Researcher: How does an antibody grip helices where exposed hydrophobic side chains lie among charged glutamates? That is the problem at this site on acyl carrier protein from Pseudomonadota.

The target sequence is: MMSIIEELQPIFRSVFEDTGLIVTREMSANDVENWDSLNHITLIVEIELHTGLTLTTEDLMNLANVGDFIDMLESKGFIPNGAG

The starting antibody Fv is: VH: QVQLVQSGAEVKKPGSSVKVSCKASGGSISNTRISWVRQAPGQGLEWMGWISLLLDSENYAQKFQGRVIITADESSNTAYMELNSLKSEDTAVYYCAKYTYTIFEIGGGLQVHIDAIWGQGTMVTVSS VL: DIVLTQTPLSLPVSLGDQASISCRSSQSHVDSDQELQLHWYLQKPGQSPKLLIYKVYIRASGVPDRFSGSGSGTDFTLKISRVEAEDLGVYFCSQRAQYGRTTFGAGTKLELK

This is the structural model for those sequences.
């Protein structure tokens, strides 16, 4: 079974244009060179397209790192590919 | 501007297979999801499945599981849908489609415009 | 097993009328925290479908503001404030679920009286 980070890592790499990016729970925008406002919104759009979830301003508020983002996806019922 | 151009109409016999192509231009299929939808004459739309080269994965509607194979070839920028064991009820127009989006600034904030791009459709007729 | 029920199946109008098209989802939201991604498409004769409304409320690129979407739970509505000739055709609602799995309604034909 693939973790949520492992499943979403290709999306992060594509949005940030970094094929070598290793996504970790502790990672934040400060750790990624291309994580500006445009690519942040691009990432959210791509995640919505992949997960089928609607991510609201409230859902995205106060997320400190990737780990918080993953925990939020799980709380909204996202199930990693192949988990079902 | 992304465009999806599909292969031409086909006439098939029951029990045979068809493979429809969907060539993208103005953007790479490597970083997007290509969906396949069909429409029988006078009927509504029916989702068949999708492929993502980025995610190295595909997903099929349960109705078509075991009969449909969706593939893509990055070098030709083309997605394919193959439907096997054709029956007369498979007579339909077959579409490929993808979402697109544009992000731009208005009034000091960023906005997202969403659209969907559809191929022109491929008529597949199954008759004896 | 999600079913989208559109009403009416045919909606005769005069140009300038307000039109309202309904879509009801069979999916229960009581046992799910997932929000429904409900979209609207217009298919004109001989054309591929075109996206009108994304995620209940959001107009697609180039869609005039006379189109609006609303709804919650299982009941959704597309409204056209003043019908123009270019708006005639068949309207489909669709539901998009996890991993892009999709269901379409049967369609509503908007046509002149």
């Amino acid at each position: 079974m693939m973790s949520i980070i492992e499943e979403l890592q290709p999306i992060f790499r594509s949005v940030f244009e970094d094929t070598g990016l290793i996504v970790t729970r502790e990672m934040s925008a400060n750790d990624v060179e291309n994580w500006d406002s445009l690519n942040h919104i691009t990432l959210i759009v791509e995640i919505e397209l992949h997960t089928g979830l609607t991510l609201t301003t409230e859902d995205l508020m106060n997320l400190a790192n990737v780990g918080d983002f993953i925990d939020m996806l799980e709380s909204k019922g996202f199930i990693p590919n192949g988990a079902g | 501007q992304v465009q999806l151009v599909q292969s031409g109409a086909e006439v098939k016999k029951p029990g045979s297979s068809v493979k429809v192509s969907c060539k993208a231009s103005g953007g790479s299929i490597s970083n997007t999801r290509i969906s396949w939808v069909r429409q029988a004459p006078g009927q509504g739309l029916e989702w068949m499945g999708w492929i993502s080269l980025l995610l190295d994965s595909e997903n099929y509607a349960q109705k078509f599981q075991g009969r449909v194979i969706i593939t893509a070839d990055e070098s030709s920028n083309t997605a394919y849908m193959e439907l096997n064991s054709l029956k007369s009820e498979d007579t339909a127009v077959y579409y490929c489609a993808k979402y697109t989006y544009t992000i731009f600034e208005i009034g000091g904030g960023l906005q997202v415009h969403i659209d969907a791009i559809w191929g022109q459709g491929t008529m597949v007729t199954v008759s004896s | 097993d999600i079913v989208l029920t559109q009403t009416p199946l045919s909606l005769p109008v005069s140009l300038g009328d307000q039109a309202s098209i309904s879509c009801r989802s069979s999916q229960s939201h009581v046992d799910s925290d997932q929000e429904l991604q409900l979209h609207w498409y217009l298919q004109k004769p001989g054309q591929s479908p075109k996206l009108l409304i994304y995620k209940v409320y959001i107009r697609a690129s180039g869609v005039p503001d006379r189109f609006s979407g609303s709804g919650s739970g299982t009941d959704f509505t597309l409204k056209i404030s003043r019908v123009e000739a270019e708006d005639l055709g068949v309207y489909f609602c669709s539901q998009r679920a996890q991993y892009g799995r999709t269901t379409f309604g049967a369609g509503t034909k908007l046509e002149l009286k």

Modeller: Every structure and outcome here is a computed prediction, plausible but unverified by measurement. HC and LC mark the antibody's heavy and light chains, and unmarked residues are the target's. Numbering is sequential along each chain, and the reference is the best design so far.

Researcher: Take HC leucine 54 to asparagine and HC leucine 110 to alanine. The first leucine rests on Pro10 and Ser14, the second on Ser37 and Ile41. Is predicted binding worse?

Modeller: Yes, it is predicted to be far worse. HC Asn54 only grazes its neighbours and HC Ala110 keeps just Ile41, though HC Glu105 gains Leu38. Lost hydrophobic surface is the likely cost.

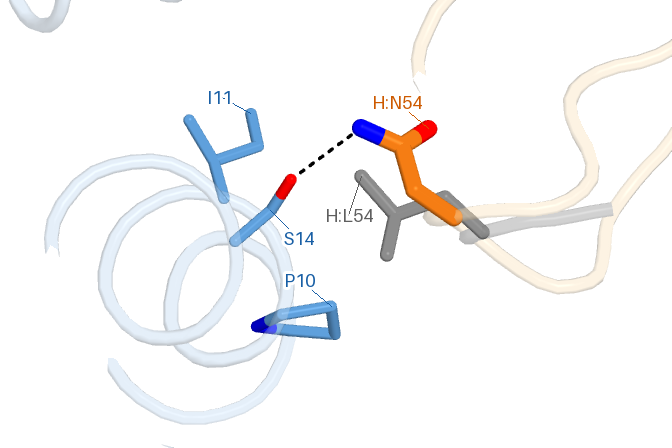
HC leucine 54 to asparagine beside Pro10, Ile11 and Ser14, with the old side chain gray, the new orange and target residues blue. Each close-up shows one of several predicted models, with close polar atoms joined by dashes; some don't hold up in repeat predictions, and the text doesn't count them.

Researcher: Do HC tyrosine 101 to glutamate and LC glutamine 98 to isoleucine weaken or strengthen the modelled grip? The tyrosine covers Thr42, Val45, Glu46 and Leu49, hydrogen-bonding to Glu46. The glutamine touches Phe78 and bonds to Ile79's backbone.

Modeller: They greatly weaken the modelled grip, and no reliable binding arrangement emerges. Putting a negative charge near Glu46 may contribute.

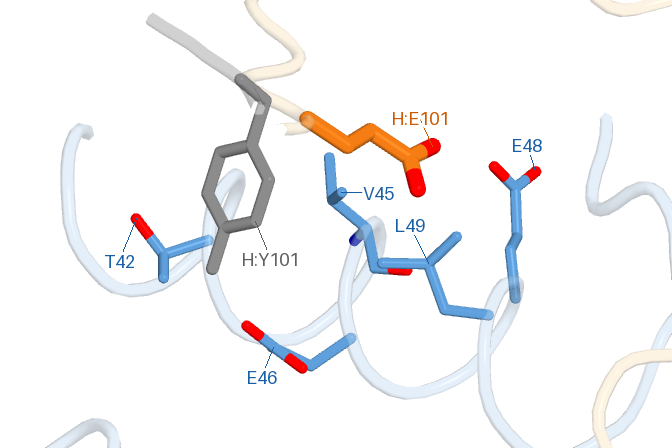
HC tyrosine 101 to glutamate, overlaid on the earlier pose near Val45, Glu46 and Leu49.

Researcher: Try HC tyrosine 101 to glycine, removing that same ring, with LC arginine 96 to methionine. The arginine touches Leu49 and bonds to its backbone. Is predicted binding stronger or weaker?

Modeller: Weaker, by prediction. HC Gly101 makes no lasting contact, LC Met96 touches Leu49 without the bond, and HC Arg33 loses its bond to His50. Uncovering the helix probably hurts.

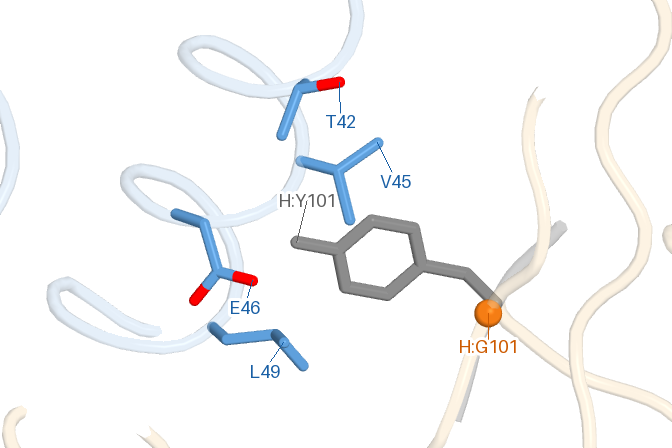
HC tyrosine 101 to glycine beside Thr42, Val45, Glu46 and Leu49.

Researcher: Consider HC arginine 33 to isoleucine, HC tyrosine 99 to alanine and HC tyrosine 101 to serine. The arginine bonds to His50 and Leu49's backbone, and both tyrosines touch Leu49. Might we expect poorer binding?

Modeller: Yes, far poorer binding is expected. The antibody cannot be placed with confidence, perhaps because three partners of Leu49 change together.

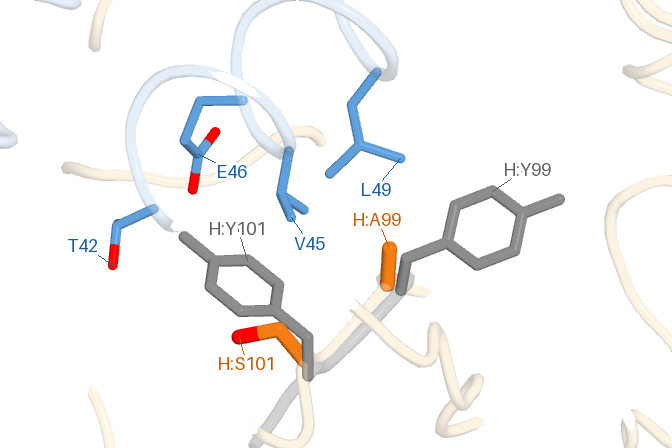
HC tyrosine 101 to serine and HC tyrosine 99 to alanine, overlaid on the earlier pose near Val45 and Leu49.

Researcher: Predict complex formation after HC isoleucine 103 to aspartate, LC tyrosine 54 to lysine and LC glutamine 98 to leucine. The isoleucine covers Leu38, Ile41 and Thr42, the framework tyrosine grazes Leu49, and the glutamine meets Phe78 and Ile79.

Modeller: It is predicted to be disfavoured. The antibody shifts, HC Asp103 and LC Lys54 find no stable partners, and LC Leu98 lies against Thr51 and Phe78. HC Arg33 trades His50 for a salt bridge with Glu46. Aspartate probably suits the hydrophobic patch poorly.

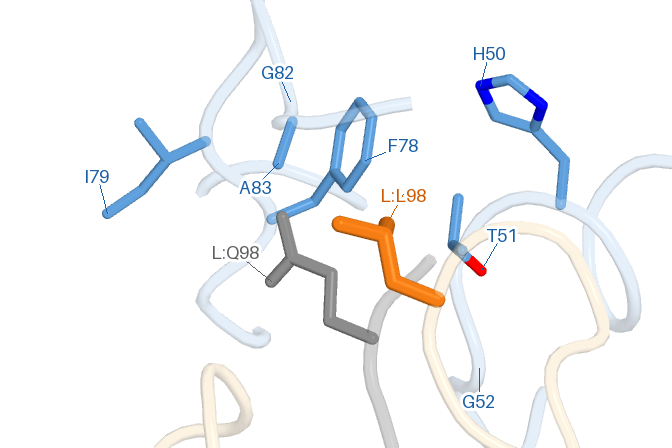
LC glutamine 98 to leucine beside Thr51, Phe78 and Ile79.

Researcher: Rank HC tyrosine 101 to glutamine plus LC arginine 96 to tryptophan against the reference. Both original residues touch Leu49.

Modeller: The reference is predicted to bind far more strongly. HC Gln101 reaches only Val45, while LC Trp96 touches Leu49 without bonding. Glutamine seemingly cannot replace the broad aromatic face, though either swap could contribute.

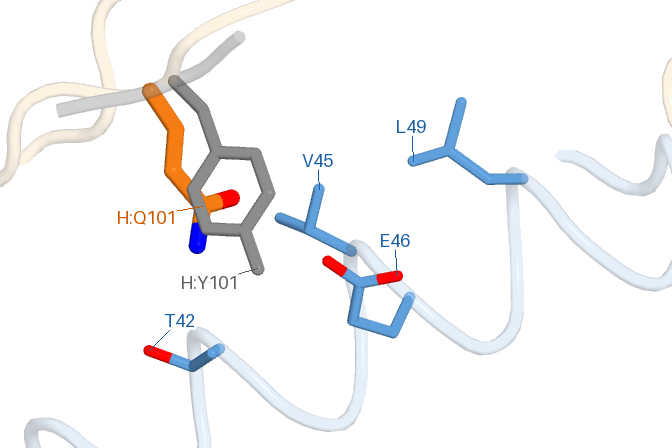
HC tyrosine 101 to glutamine beside Thr42, Val45, Glu46 and Leu49.

Researcher: Is predicted binding worse after HC leucine 54 to tryptophan, HC leucine 110 to glutamine and HC valine 112 to leucine? The originals' contacts include Pro10, Ile41 and Val45, respectively.

Modeller: Yes, the prediction is far worse, with no dependable placement. The larger side chains may crowd the helices, and glutamine offers Ile41 less hydrophobic surface.

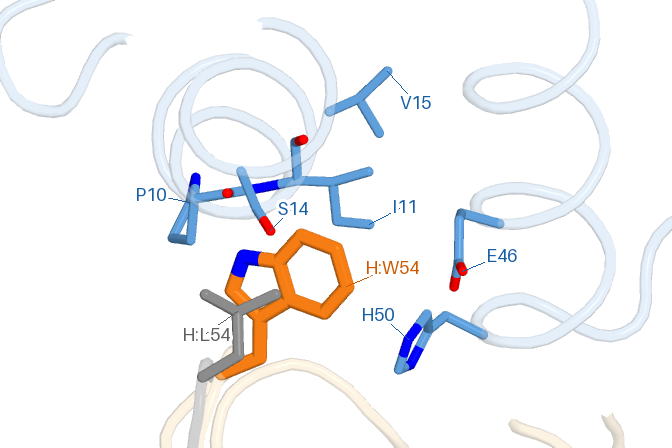
HC leucine 54 to tryptophan beside Pro10, Ile11, Ser14 and His50.

Researcher: What happens to the modelled grip with LC aspartate 33 to glutamate, LC lysine 55 to leucine and LC tyrosine 99 to asparagine? The aspartate has no regular partner, the lysine pairs with Glu48, and the tyrosine contacts Glu7, His50, Phe78, Ile79 and Asn81.

Modeller: The modelled grip weakens sharply, leaving the new contacts uncertain. Leucine cannot form the Glu48 salt bridge, which is one plausible cause.

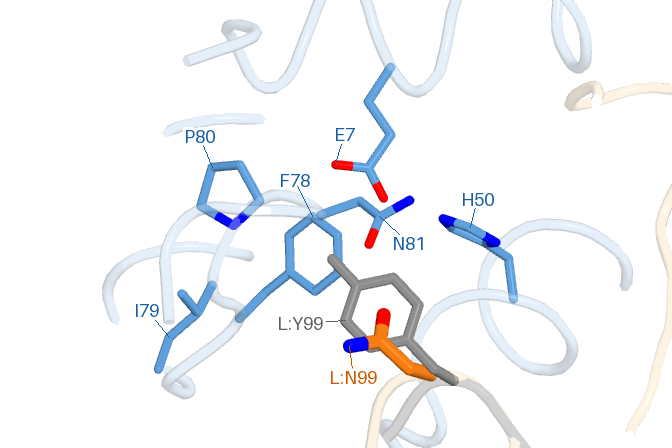
LC tyrosine 99 to asparagine, overlaid on the earlier pose near Glu7, His50 and Phe78.

Researcher: Take HC serine 57 to isoleucine, HC leucine 110 to tyrosine and LC tyrosine 99 to glycine. The serine is unengaged, the leucine touches Ser37 and Ile41, and the tyrosine holds that network around Glu7. Is predicted binding stronger or weaker?

Modeller: Neither; it is computed to be about on par. The antibody shifts, LC Gly99 disengages, HC Ile57 brushes Glu7 and Asn81, and HC Tyr110 adds Leu38. That added contact and a new salt bridge from LC Asp33 to Lys76 may offset the loss. The starting design remains the reference.

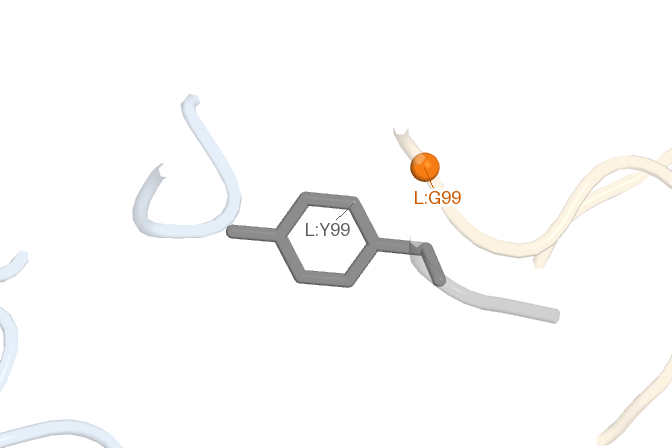
LC tyrosine 99 to glycine, with the old binder overlaid on the new pose.

Researcher: Might we expect poorer binding from HC leucine 55 to proline, HC tyrosine 99 to arginine and HC tyrosine 101 to leucine? HC Leu55 covers Pro10 and Ile11, and both tyrosines meet Leu49.

Modeller: Yes, much poorer binding is expected. No trustworthy arrangement appears, but losing both rings while constraining a loop with proline could explain it.

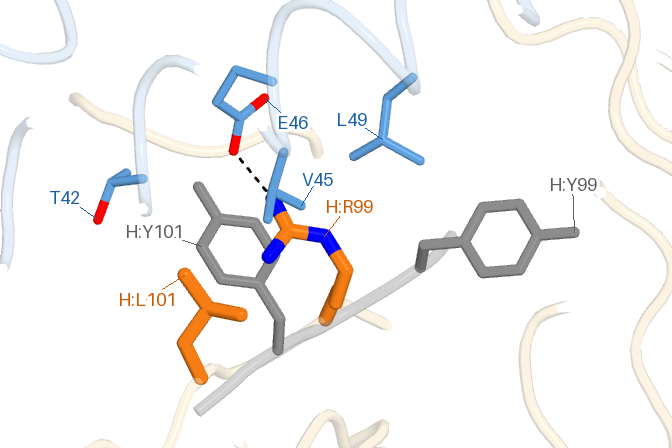
HC tyrosine 101 to leucine and HC tyrosine 99 to arginine beside Val45, Glu46 and Leu49.

Researcher: Predict complex formation after HC arginine 33 to proline and LC aspartate 33 to asparagine. The arginine bonds to Leu49 and His50, while the aspartate lacks a steady partner.

Modeller: It is predicted to be favoured, and this mutant becomes the reference. HC Pro33 rests on Leu49 and His50, and LC Asn33 bonds to Ser75's backbone and touches Lys76. His50 loses LC Tyr99 but gains HC Asn31, HC Ser52 and HC Leu54. Removing the long arginine may let the heavy-chain loops close around it, though the light-chain swap could also help.

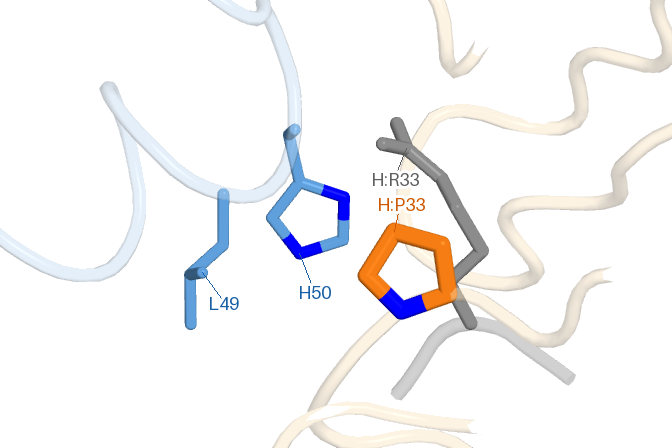
HC arginine 33 to proline beside Leu49 and His50.

Researcher: Rank HC serine 57 to arginine plus LC glutamate 35 to asparagine against this reference. The serine is unengaged, and the glutamate touches Thr54.

Modeller: Their predicted binding looks equivalent, so neither swap is kept. HC Arg57 forms a salt bridge with Glu7 and bonds to Asn81, while LC Asn35 releases Thr54. Gains and losses may cancel.

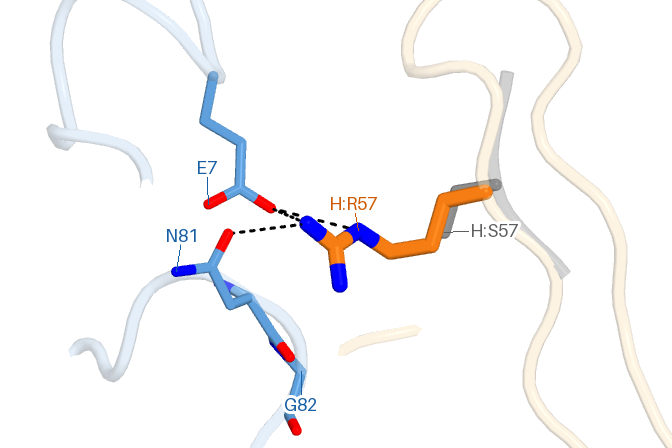
HC serine 57 to arginine beside Glu7, Asn81 and Gly82.

Researcher: Is predicted binding worse after HC proline 33 to valine and HC leucine 55 to alanine? The proline touches Leu49 and His50, and the leucine now touches Ile11 and His50.

Modeller: Yes, it is predicted to be far worse. HC Val33 holds no contact, and HC Ala55 only skims Pro10 and His50. The three recently gained partners of His50 also let go, which probably explains the drop.

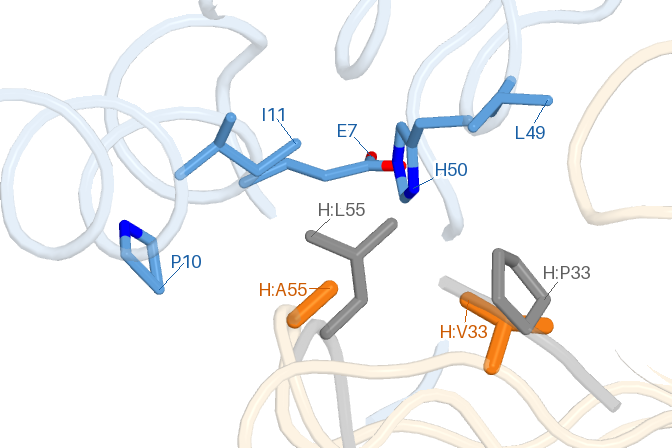
HC leucine 55 to alanine and HC proline 33 to valine beside Pro10, Ile11, Leu49 and His50.

Researcher: Do HC proline 33 to leucine and LC glutamine 98 to glycine weaken or strengthen the modelled grip? The proline meets Leu49 and His50. The glutamine touches Phe78 and bonds to the backbones of Gly77 and Ile79.

Modeller: The modelled grip weakens. HC Leu33 keeps only His50, LC Gly98 disengages, and LC Tyr99 loses Glu7. The missing hydrogen bonds may be part of the cost.

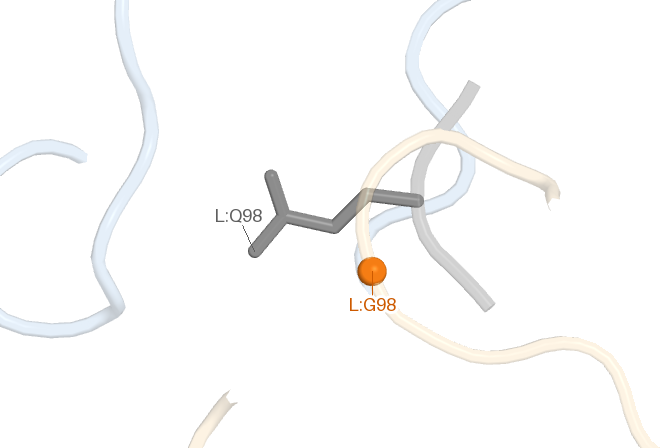
LC glutamine 98 to glycine, with the old binder overlaid on the new pose.

Researcher: Take HC proline 33 to serine, HC leucine 54 to isoleucine and LC asparagine 33 to threonine. The proline touches Leu49 and His50, the leucine covers Pro10, Ile11, Ser14 and His50, and the asparagine meets Ser75 and Lys76. Is predicted binding stronger or weaker?

Modeller: Far stronger, by prediction, so this mutant becomes the reference. HC Ser33 just brushes His50, HC Ile54 keeps the same partners, and LC Thr33 bonds through its backbone to Lys76. HC Asn31 now bonds to Ser14 instead of His50, HC Trp50 reaches His50, and HC Leu55 regains Pro10. The neighbours may settle better, but the contacts do not fully explain so large a gain.

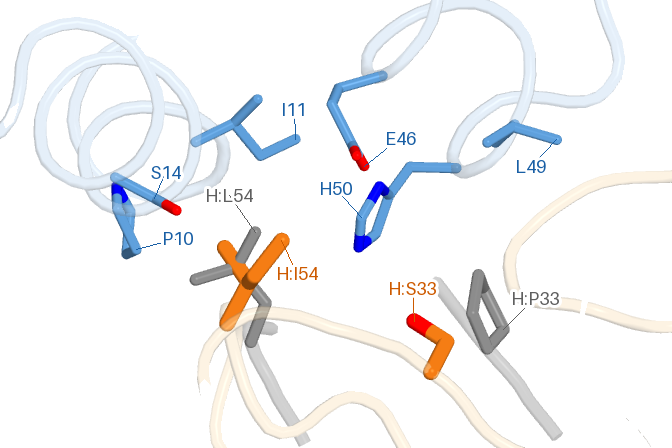
HC leucine 54 to isoleucine and HC proline 33 to serine beside Pro10, Ile11, Ser14 and His50.

Researcher: Which design is best overall?

Modeller: That mutant, predicted to bind far better than the start. It carries HC arginine 33 to serine, HC leucine 54 to isoleucine and LC aspartate 33 to threonine.

Its sequence is: VH: QVQLVQSGAEVKKPGSSVKVSCKASGGSISNTSISWVRQAPGQGLEWMGWISLILDSENYAQKFQGRVIITADESSNTAYMELNSLKSEDTAVYYCAKYTYTIFEIGGGLQVHIDAIWGQGTMVTVSS VL: DIVLTQTPLSLPVSLGDQASISCRSSQSHVDSTQELQLHWYLQKPGQSPKLLIYKVYIRASGVPDRFSGSGSGTDFTLKISRVEAEDLGVYFCSQRAQYGRTTFGAGTKLELK

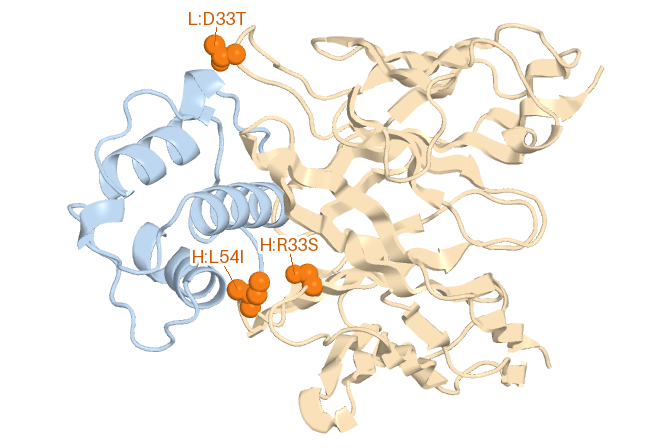
The final complex, with the target pale blue, the binder pale orange and side chains that differ from the start as orange spheres.

Researcher: What does this target want from a binder?

Modeller: No swap appears alone, so individual preferences are inferences. The predictions favor hydrophobic cover from Leu38 to Leu49, supplied by aromatic HC Tyr99 and HC Tyr101 alongside HC Ile103, HC Leu110 and HC Val112. Around Pro10, Ile11 and His50, they favor branched HC Ile54 and HC Leu55, with compact serine or proline at HC 33.

On the light chain, they favor polar partners: LC Lys55 for Glu48, LC Gln37, LC Arg96 and LC Gln98 for exposed backbone, and neutral threonine or asparagine at LC 33. They argue against putting charge on the hydrophobic patch, trimming its cover to alanine, or replacing HC Tyr101, since every mutant without that tyrosine is predicted to bind worse.